An arginine projects from a helix of the target, a DNA-binding MarR family transcriptional regulator from Bacteroidota, with a tyrosine, an isoleucine and several lysines nearby. The binder is a helical minibinder of 81 residues. All structures and mutational effects described here are computed, not measured.

Target sequence: MTDQQVQQIRSFNRFYTDLLGLLDSHLLDSPYSLAEGRILFEIASNGECRASDIIETLSIDKGYLSRILKKFEKEGLIERKASENDKRASVLSLTQPGMKVFKELDAASNQQIEKITANLDDSKLETLVSSMTRILQILR

Starting binder sequence: MSAFEEFIEELKELYKEAVEAVESGKYDLADISRRRNEAFDEEDRRVAENGMSEEEETKIDKLVINFYENVSLYYIYLYKL

The two are predicted to dock like this:
Amino acid sequence: MTDQQVQQIRSFNRFYTDLLGLLDSHLLDSPYSLAEGRILFEIASNGECRASDIIETLSIDKGYLSRILKKFEKEGLIERKASENDKRASVLSLTQPGMKVFKELDAASNQQIEKITANLDDSKLETLVSSMTRILQILR
Amino acid sequence: MSAFEEFIEELKELYKEAVEAVESGKYDLADISRRRNEAFDEEDRRVAENGMSEEEETKIDKLVINFYENVSLYYIYLYKL
């Protein structure tokens, strides 16, 4: 890898993190941190979501995740249930209030994407999405 | 000043210290994670000693989460981008 290639990738990283506001202290003007938002998304997106799945997917510190999940339980946003496949294992799910918070964050995330892409025609949108898909294929 | 308010002021000082430690190269992401966990341990100790409402504990948890996530993002901004 050349020095120029390194700087080009880092330049994209700086641009894209700014574009998405990923260094903002509050996720999408909500009272939630980026870590909290990602955890809620993982729980909402999986039919059987265990804490171990979240640790693996997000590479998050186990003690930290445990503290966040405890906070979410106290706030009434999540609950634990026995697994359908293994009754000794517990899975996380969103409560009705937790689902409402997730849907608000999800809607705000979609609105951010719509705003960022507002000036792109269909051809540019297709190119954007296919380019991102190709990046994932290269780096996964 | 209540035990809750006293701890909040101490957390603000720890936040300033962590920001300075990142800027000077003293803290990396592992250091930041360790300090966050120490803050949670100290919260637990003070709750046991002084008694705090669940609402106060939730506010402290939120503050610790947000402070140390901000420090981690600042580290990423300075050293990874």

In the starting model, the target's arginine, R67, forms salt bridges with binder E43, D44 and D61. Binder I65 rests against target Y64 and I68, binder L73 and Y77 meet target L23, and the binder's terminal L81 lies beside target R10, N13, R14 and T17. Each variant is made from, and compared with, the best design so far, called the template. Mutations always refer to the binder.

Variant R36F/E57Y/L73S is predicted to enhance binding. F36 gives up the arginine's salt bridge to target D61 and makes no steady contact of its own. Y57 trades a salt bridge with target K74 for a hydrogen bond to R67, while the small S73 only grazes target L23. Elsewhere, binder E54 takes over K74 and binder Y68 settles against target Y64. These rearrangements may offset the losses, though no single mutation can be credited. This variant becomes the template.

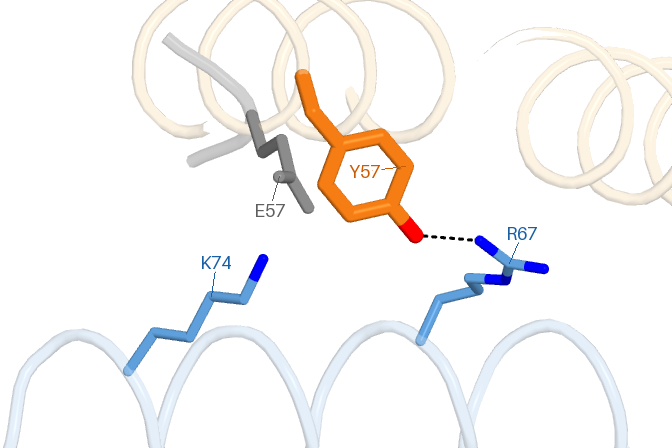
E57Y is shown with target R67 and K74, with the old side chain in gray, the new one in orange and target residues in blue. The close-ups each come from a single predicted structure, whose polar contacts are dashed; the text goes by what most predictions agree on, which may be fewer bonds.

N37S/K62R/I65F is predicted to be highly unfavorable for binding, and no reliable complex emerges. In the template, N37 hydrogen-bonds to target D61, K62 pairs with target E75, and I65 fits among target R67, I68 and K71. Serine may be too short to keep the hydrogen bond, and a rigid phenyl ring may crowd the space at 65.

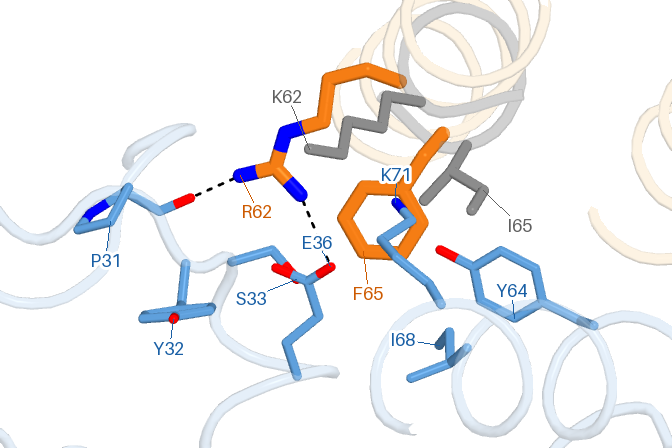
I65F and K62R are shown with target residues including Y64, I68 and K71.

With D44E/E54T/Y68F, the predicted affinity falls sharply and the binder's placement becomes uncertain. D44 and E54 had formed salt bridges with target R67 and K74, and Y68 had leaned on target Y64. The mutations lengthen one acid, remove another and strip the tyrosine's hydroxyl; any of these could be responsible.

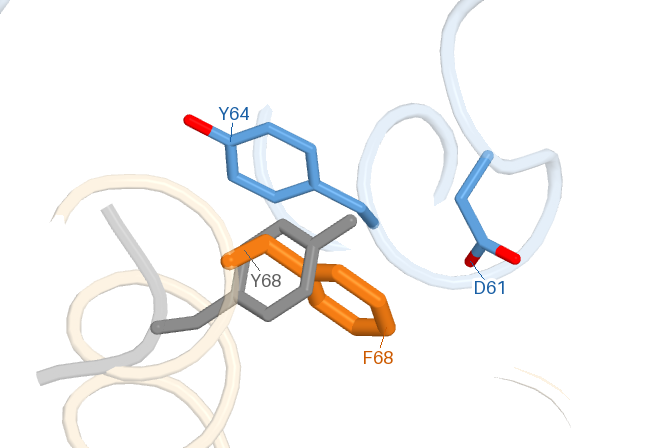
Y68F is shown with target D61 and Y64.

Modelled binding with E69M/L81F worsens greatly, leaving no dependable pose. E69 had hydrogen-bonded to target S33 and Y64. Methionine removes its like-charge encounter with target E36, but cannot reproduce those bonds. L81 had bonded to target R10 and R14 through its backbone, and a bulkier side chain against N13 and T17 might displace that backbone.

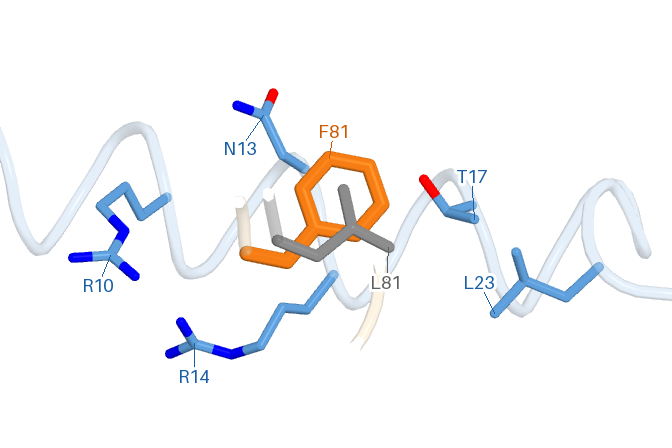
L81F is shown with target R10, N13, R14, T17 and L23.

Judged against the template, I76V/L81R confers much weaker predicted binding, with no well-defined complex. Valine shortens a side chain that had reached target L23. Arginine at 81 brings positive charge toward target R10 and R14, where repulsion is plausible.

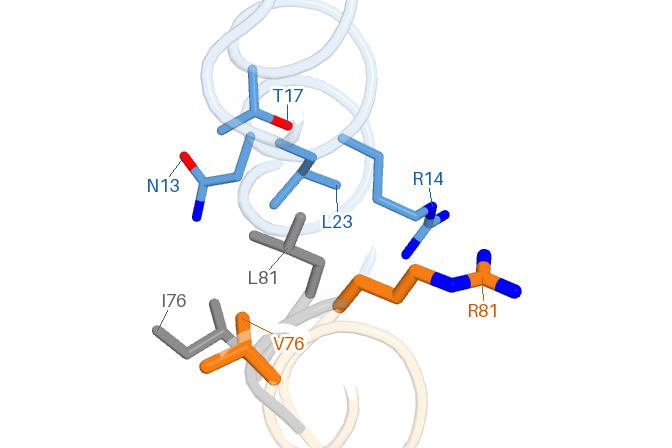
L81R and I76V are shown with target N13, R14, T17 and L23.

For F40M/K62F/I76L, computed binding goes far down, and the model cannot place the binder with confidence. F40 had lain against target R67 and hydrogen-bonded to it through the backbone; methionine lacks the flat face that suits an arginine. F62 cannot pair with target E75, and L76 reshapes a contact with L23. Their separate effects are unresolved.

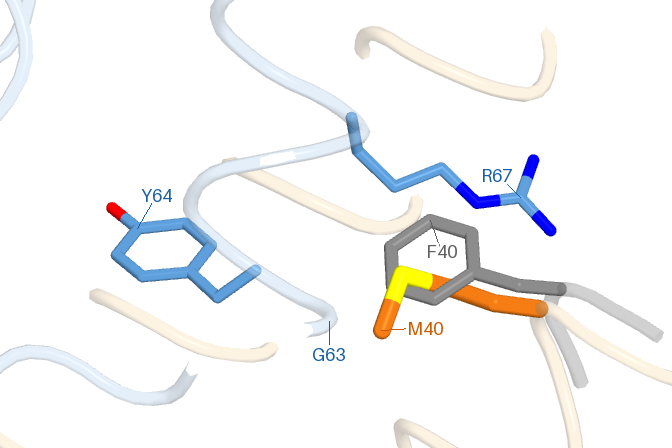
F40M is shown with target G63, Y64 and R67.

Variant T58I/E69R is predicted to diminish binding severely and yields no trustworthy pose. T58 had only brushed target K74, whereas E69 had bonded to target S33 and Y64. Arginine might seem a good partner for the nearby target E36, but it cannot accept hydrogen bonds as glutamate does, which may matter more.

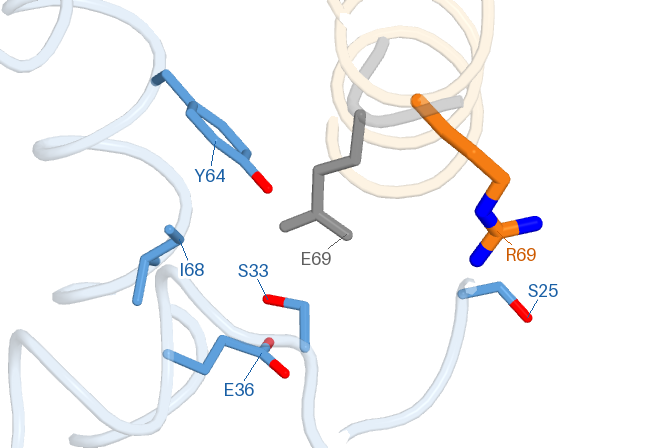
E69R is shown with target S25, S33, E36, Y64 and I68.

Y57E/S73L is predicted to be favorable for binding. Both mutations restore starting residues. L73 again covers target L23, a natural hydrophobic pairing, and E57 exchanges the tyrosine's bond to R67 for a salt bridge with target K70, which binder D61 also engages. This variant becomes the template. It differs from the start only by R36F, so that mutation is by itself a predicted gain, although direct contacts do not explain why.

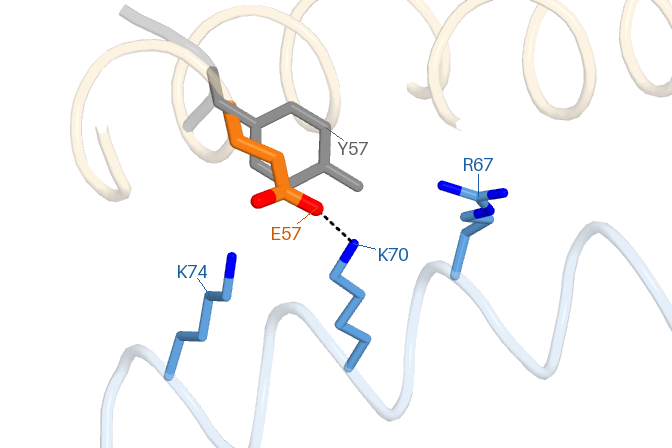
Y57E is shown with target R67, K70 and K74.

With Y77F/L81R, the expected affinity drops steeply and the pose is no longer reliable. Y77 had rested on target L23, a contact that phenylalanine could in principle keep. Suspicion therefore falls on R81, which again replaces a hydrophobic residue with a cation beside target R10 and R14.

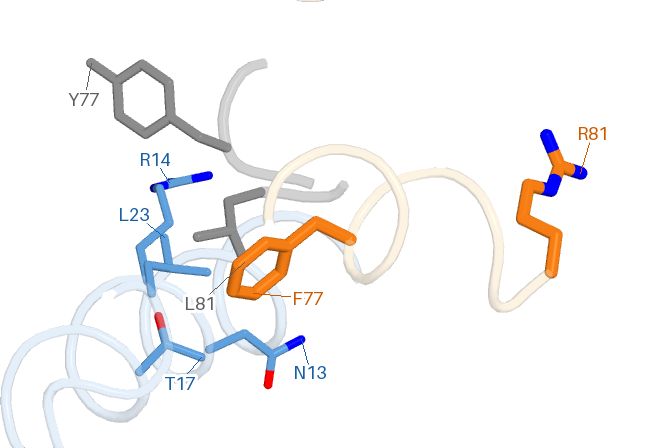
L81R and Y77F are shown with target N13, R14, T17 and L23, with the variant laid onto the earlier design's pose.

Predicted binding with E54K/K62R worsens. R62 keeps the salt bridge to target E75, while K54 loses the glutamate's faint contact with target K74. Binder E57 now pairs with K74, so the contacts give no clear explanation. An added positive charge near the target's lysines is one possible cause.

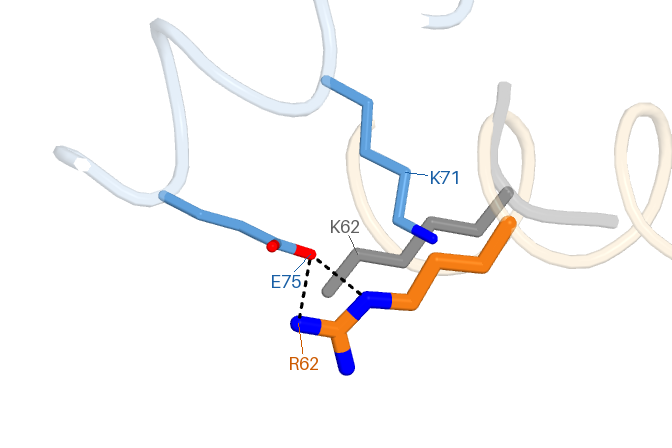
K62R is shown with target K71 and E75.

Relative to the template, E57S/I65L confers improved binding in the model. S57 surrenders the salt bridge with target K70 and scarcely reaches it. Where I65 touched target R67 and K71, L65 nestles among Y64, R67 and I68. Binder Y68 gains a hydrogen bond to target D61, and binder E69 escapes its close approach to target E36. Leucine's shape probably suits this hydrophobic patch, though its effect is not separated from that of S57. Both mutations pass into the template.

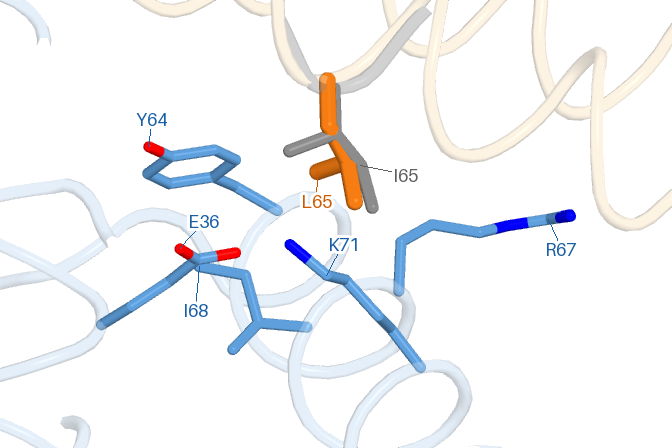
I65L is shown with target E36, Y64, R67, I68 and K71.

For F40L/L65R, computed binding goes down a long way, and no convincing complex forms. L40 removes the aromatic face from target R67. R65 puts a charge where leucine had met target Y64 and I68, close to the positive R67 and K71. Both changes plausibly disturb the center of the interface.

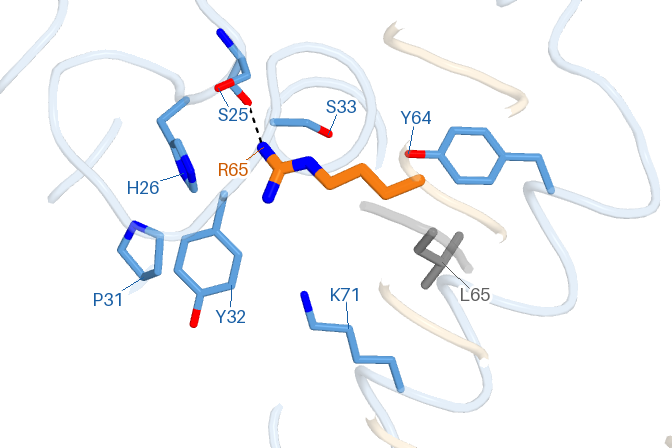
L65R is shown with target residues including S33, Y64 and K71.

Variant Y77I/L81W has greatly diminished predicted binding and an uncertain pose. Isoleucine may not reach target L23 as tyrosine did. Tryptophan is much larger than the leucine that fitted against target N13, R14 and T17, and may pull the terminal backbone from its hydrogen bonds.

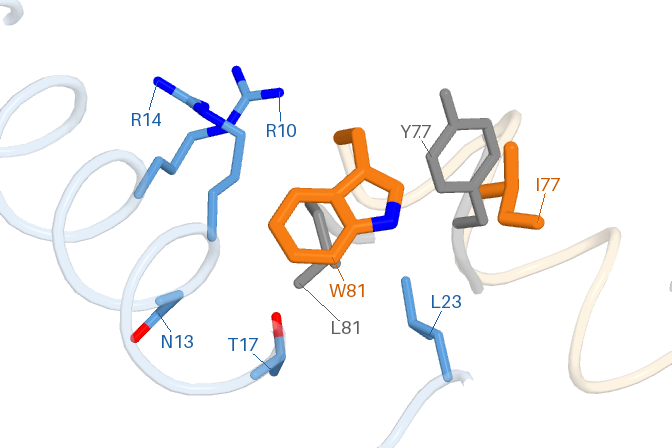
L81W and Y77I are shown with target R10, N13, R14, T17 and L23.

D61S/E69R is strongly unfavorable for modelled binding, with no credible placement of the binder. Binder D61 had bridged target R67 and K70, and E69 had touched target S33 and bonded to Y64. Losing one acid and reversing another probably leaves the binder poorly matched to this basic surface.

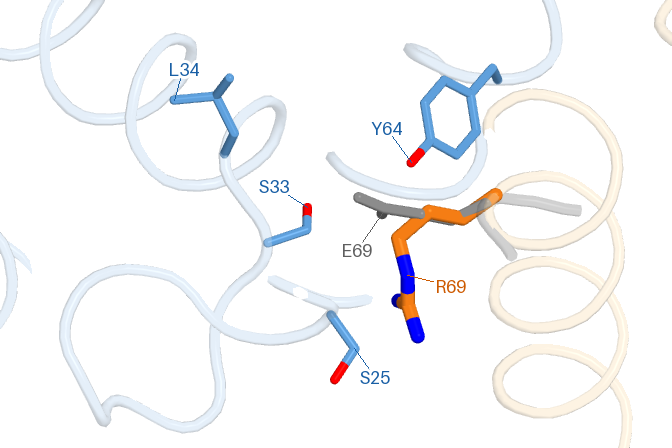
E69R is shown with target S25, S33, L34 and Y64.

With E43V/L65Q, the predicted affinity falls markedly. V43 loses the salt bridge to target R67. Q65 finds a hydrogen bond to target E36 but abandons Y64, R67 and I68. Binder D61 also lets go of target K70, and Y77 of target L23. The new polar contact apparently cannot repay these losses.

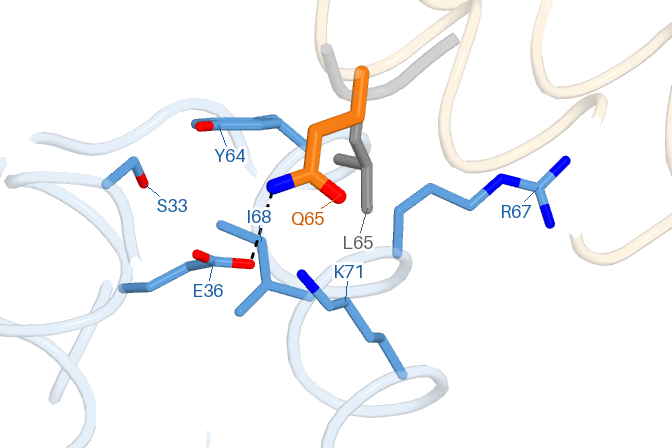
L65Q is shown with target S33, E36, Y64, R67, I68 and K71.

Predicted binding with E69M/L81F, now on the current template, again worsens greatly, without a dependable pose. E69's hydrogen bond to target Y64 and L81's fit against N13, R14 and T17 are both at stake. The repeated result suggests that the intervening mutations do not make this pair tolerable.

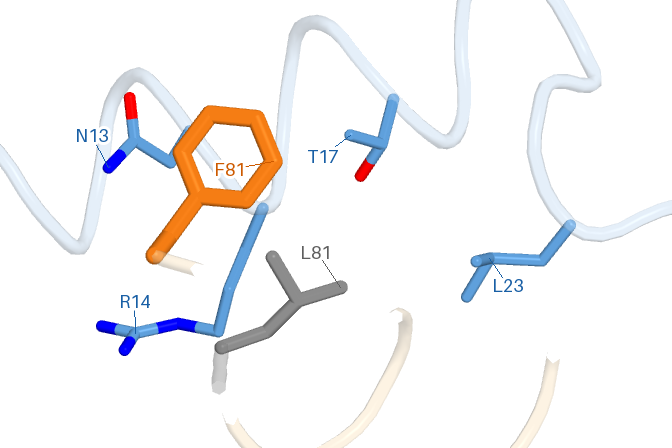
L81F is shown with target N13, R14, T17 and L23, with the variant laid onto the earlier design's pose.

The best design overall carries R36F/E57S/I65L. It is predicted to bind far better than the start, and its interface is modelled with confidence.

Final binder sequence: MSAFEEFIEELKELYKEAVEAVESGKYDLADISRRFNEAFDEEDRRVAENGMSEEESTKIDKLVLNFYENVSLYYIYLYKL

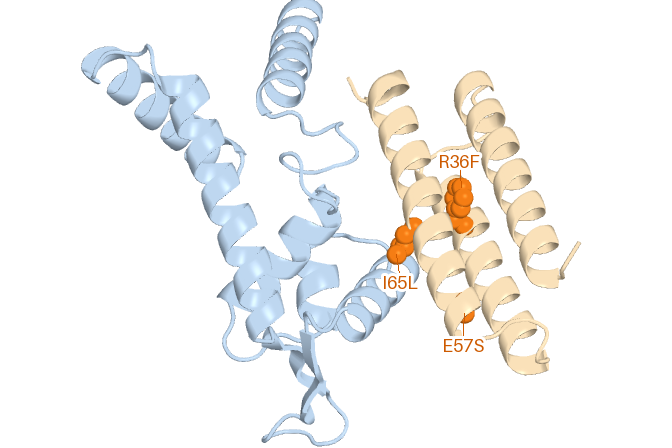
The whole final complex is shown with the target in pale blue, the binder in pale orange and the side chains that differ from the start as orange spheres.

Against this target, the predictions favor acids facing the basic helix: binder E43, D44 and D61 around target R67, with D61 also reaching K70 and E54 pairing with K74. They favor an aromatic residue at binder 40 against R67 and a medium aliphatic residue at 65 against target Y64 and I68. Polar partners border this core, with binder N37 and Y68 bonding to target D61 and binder E69 to target Y64. Farther along, binder L73 and Y77 cover target L23, and a leucine at 81 accompanies backbone bonds to target R10 and R14. Not every salt bridge is needed, since phenylalanine is preferred to arginine at 36 and serine serves at 57.

The predictions disfavor aromatic, polar or charged replacements at 65, aromatic or positive residues at 81, methionine or arginine at 69, and loss of the acids around R67. Because these mutations were all made in combination with others, the warnings are inferences, firmest where a position fared poorly in several variants.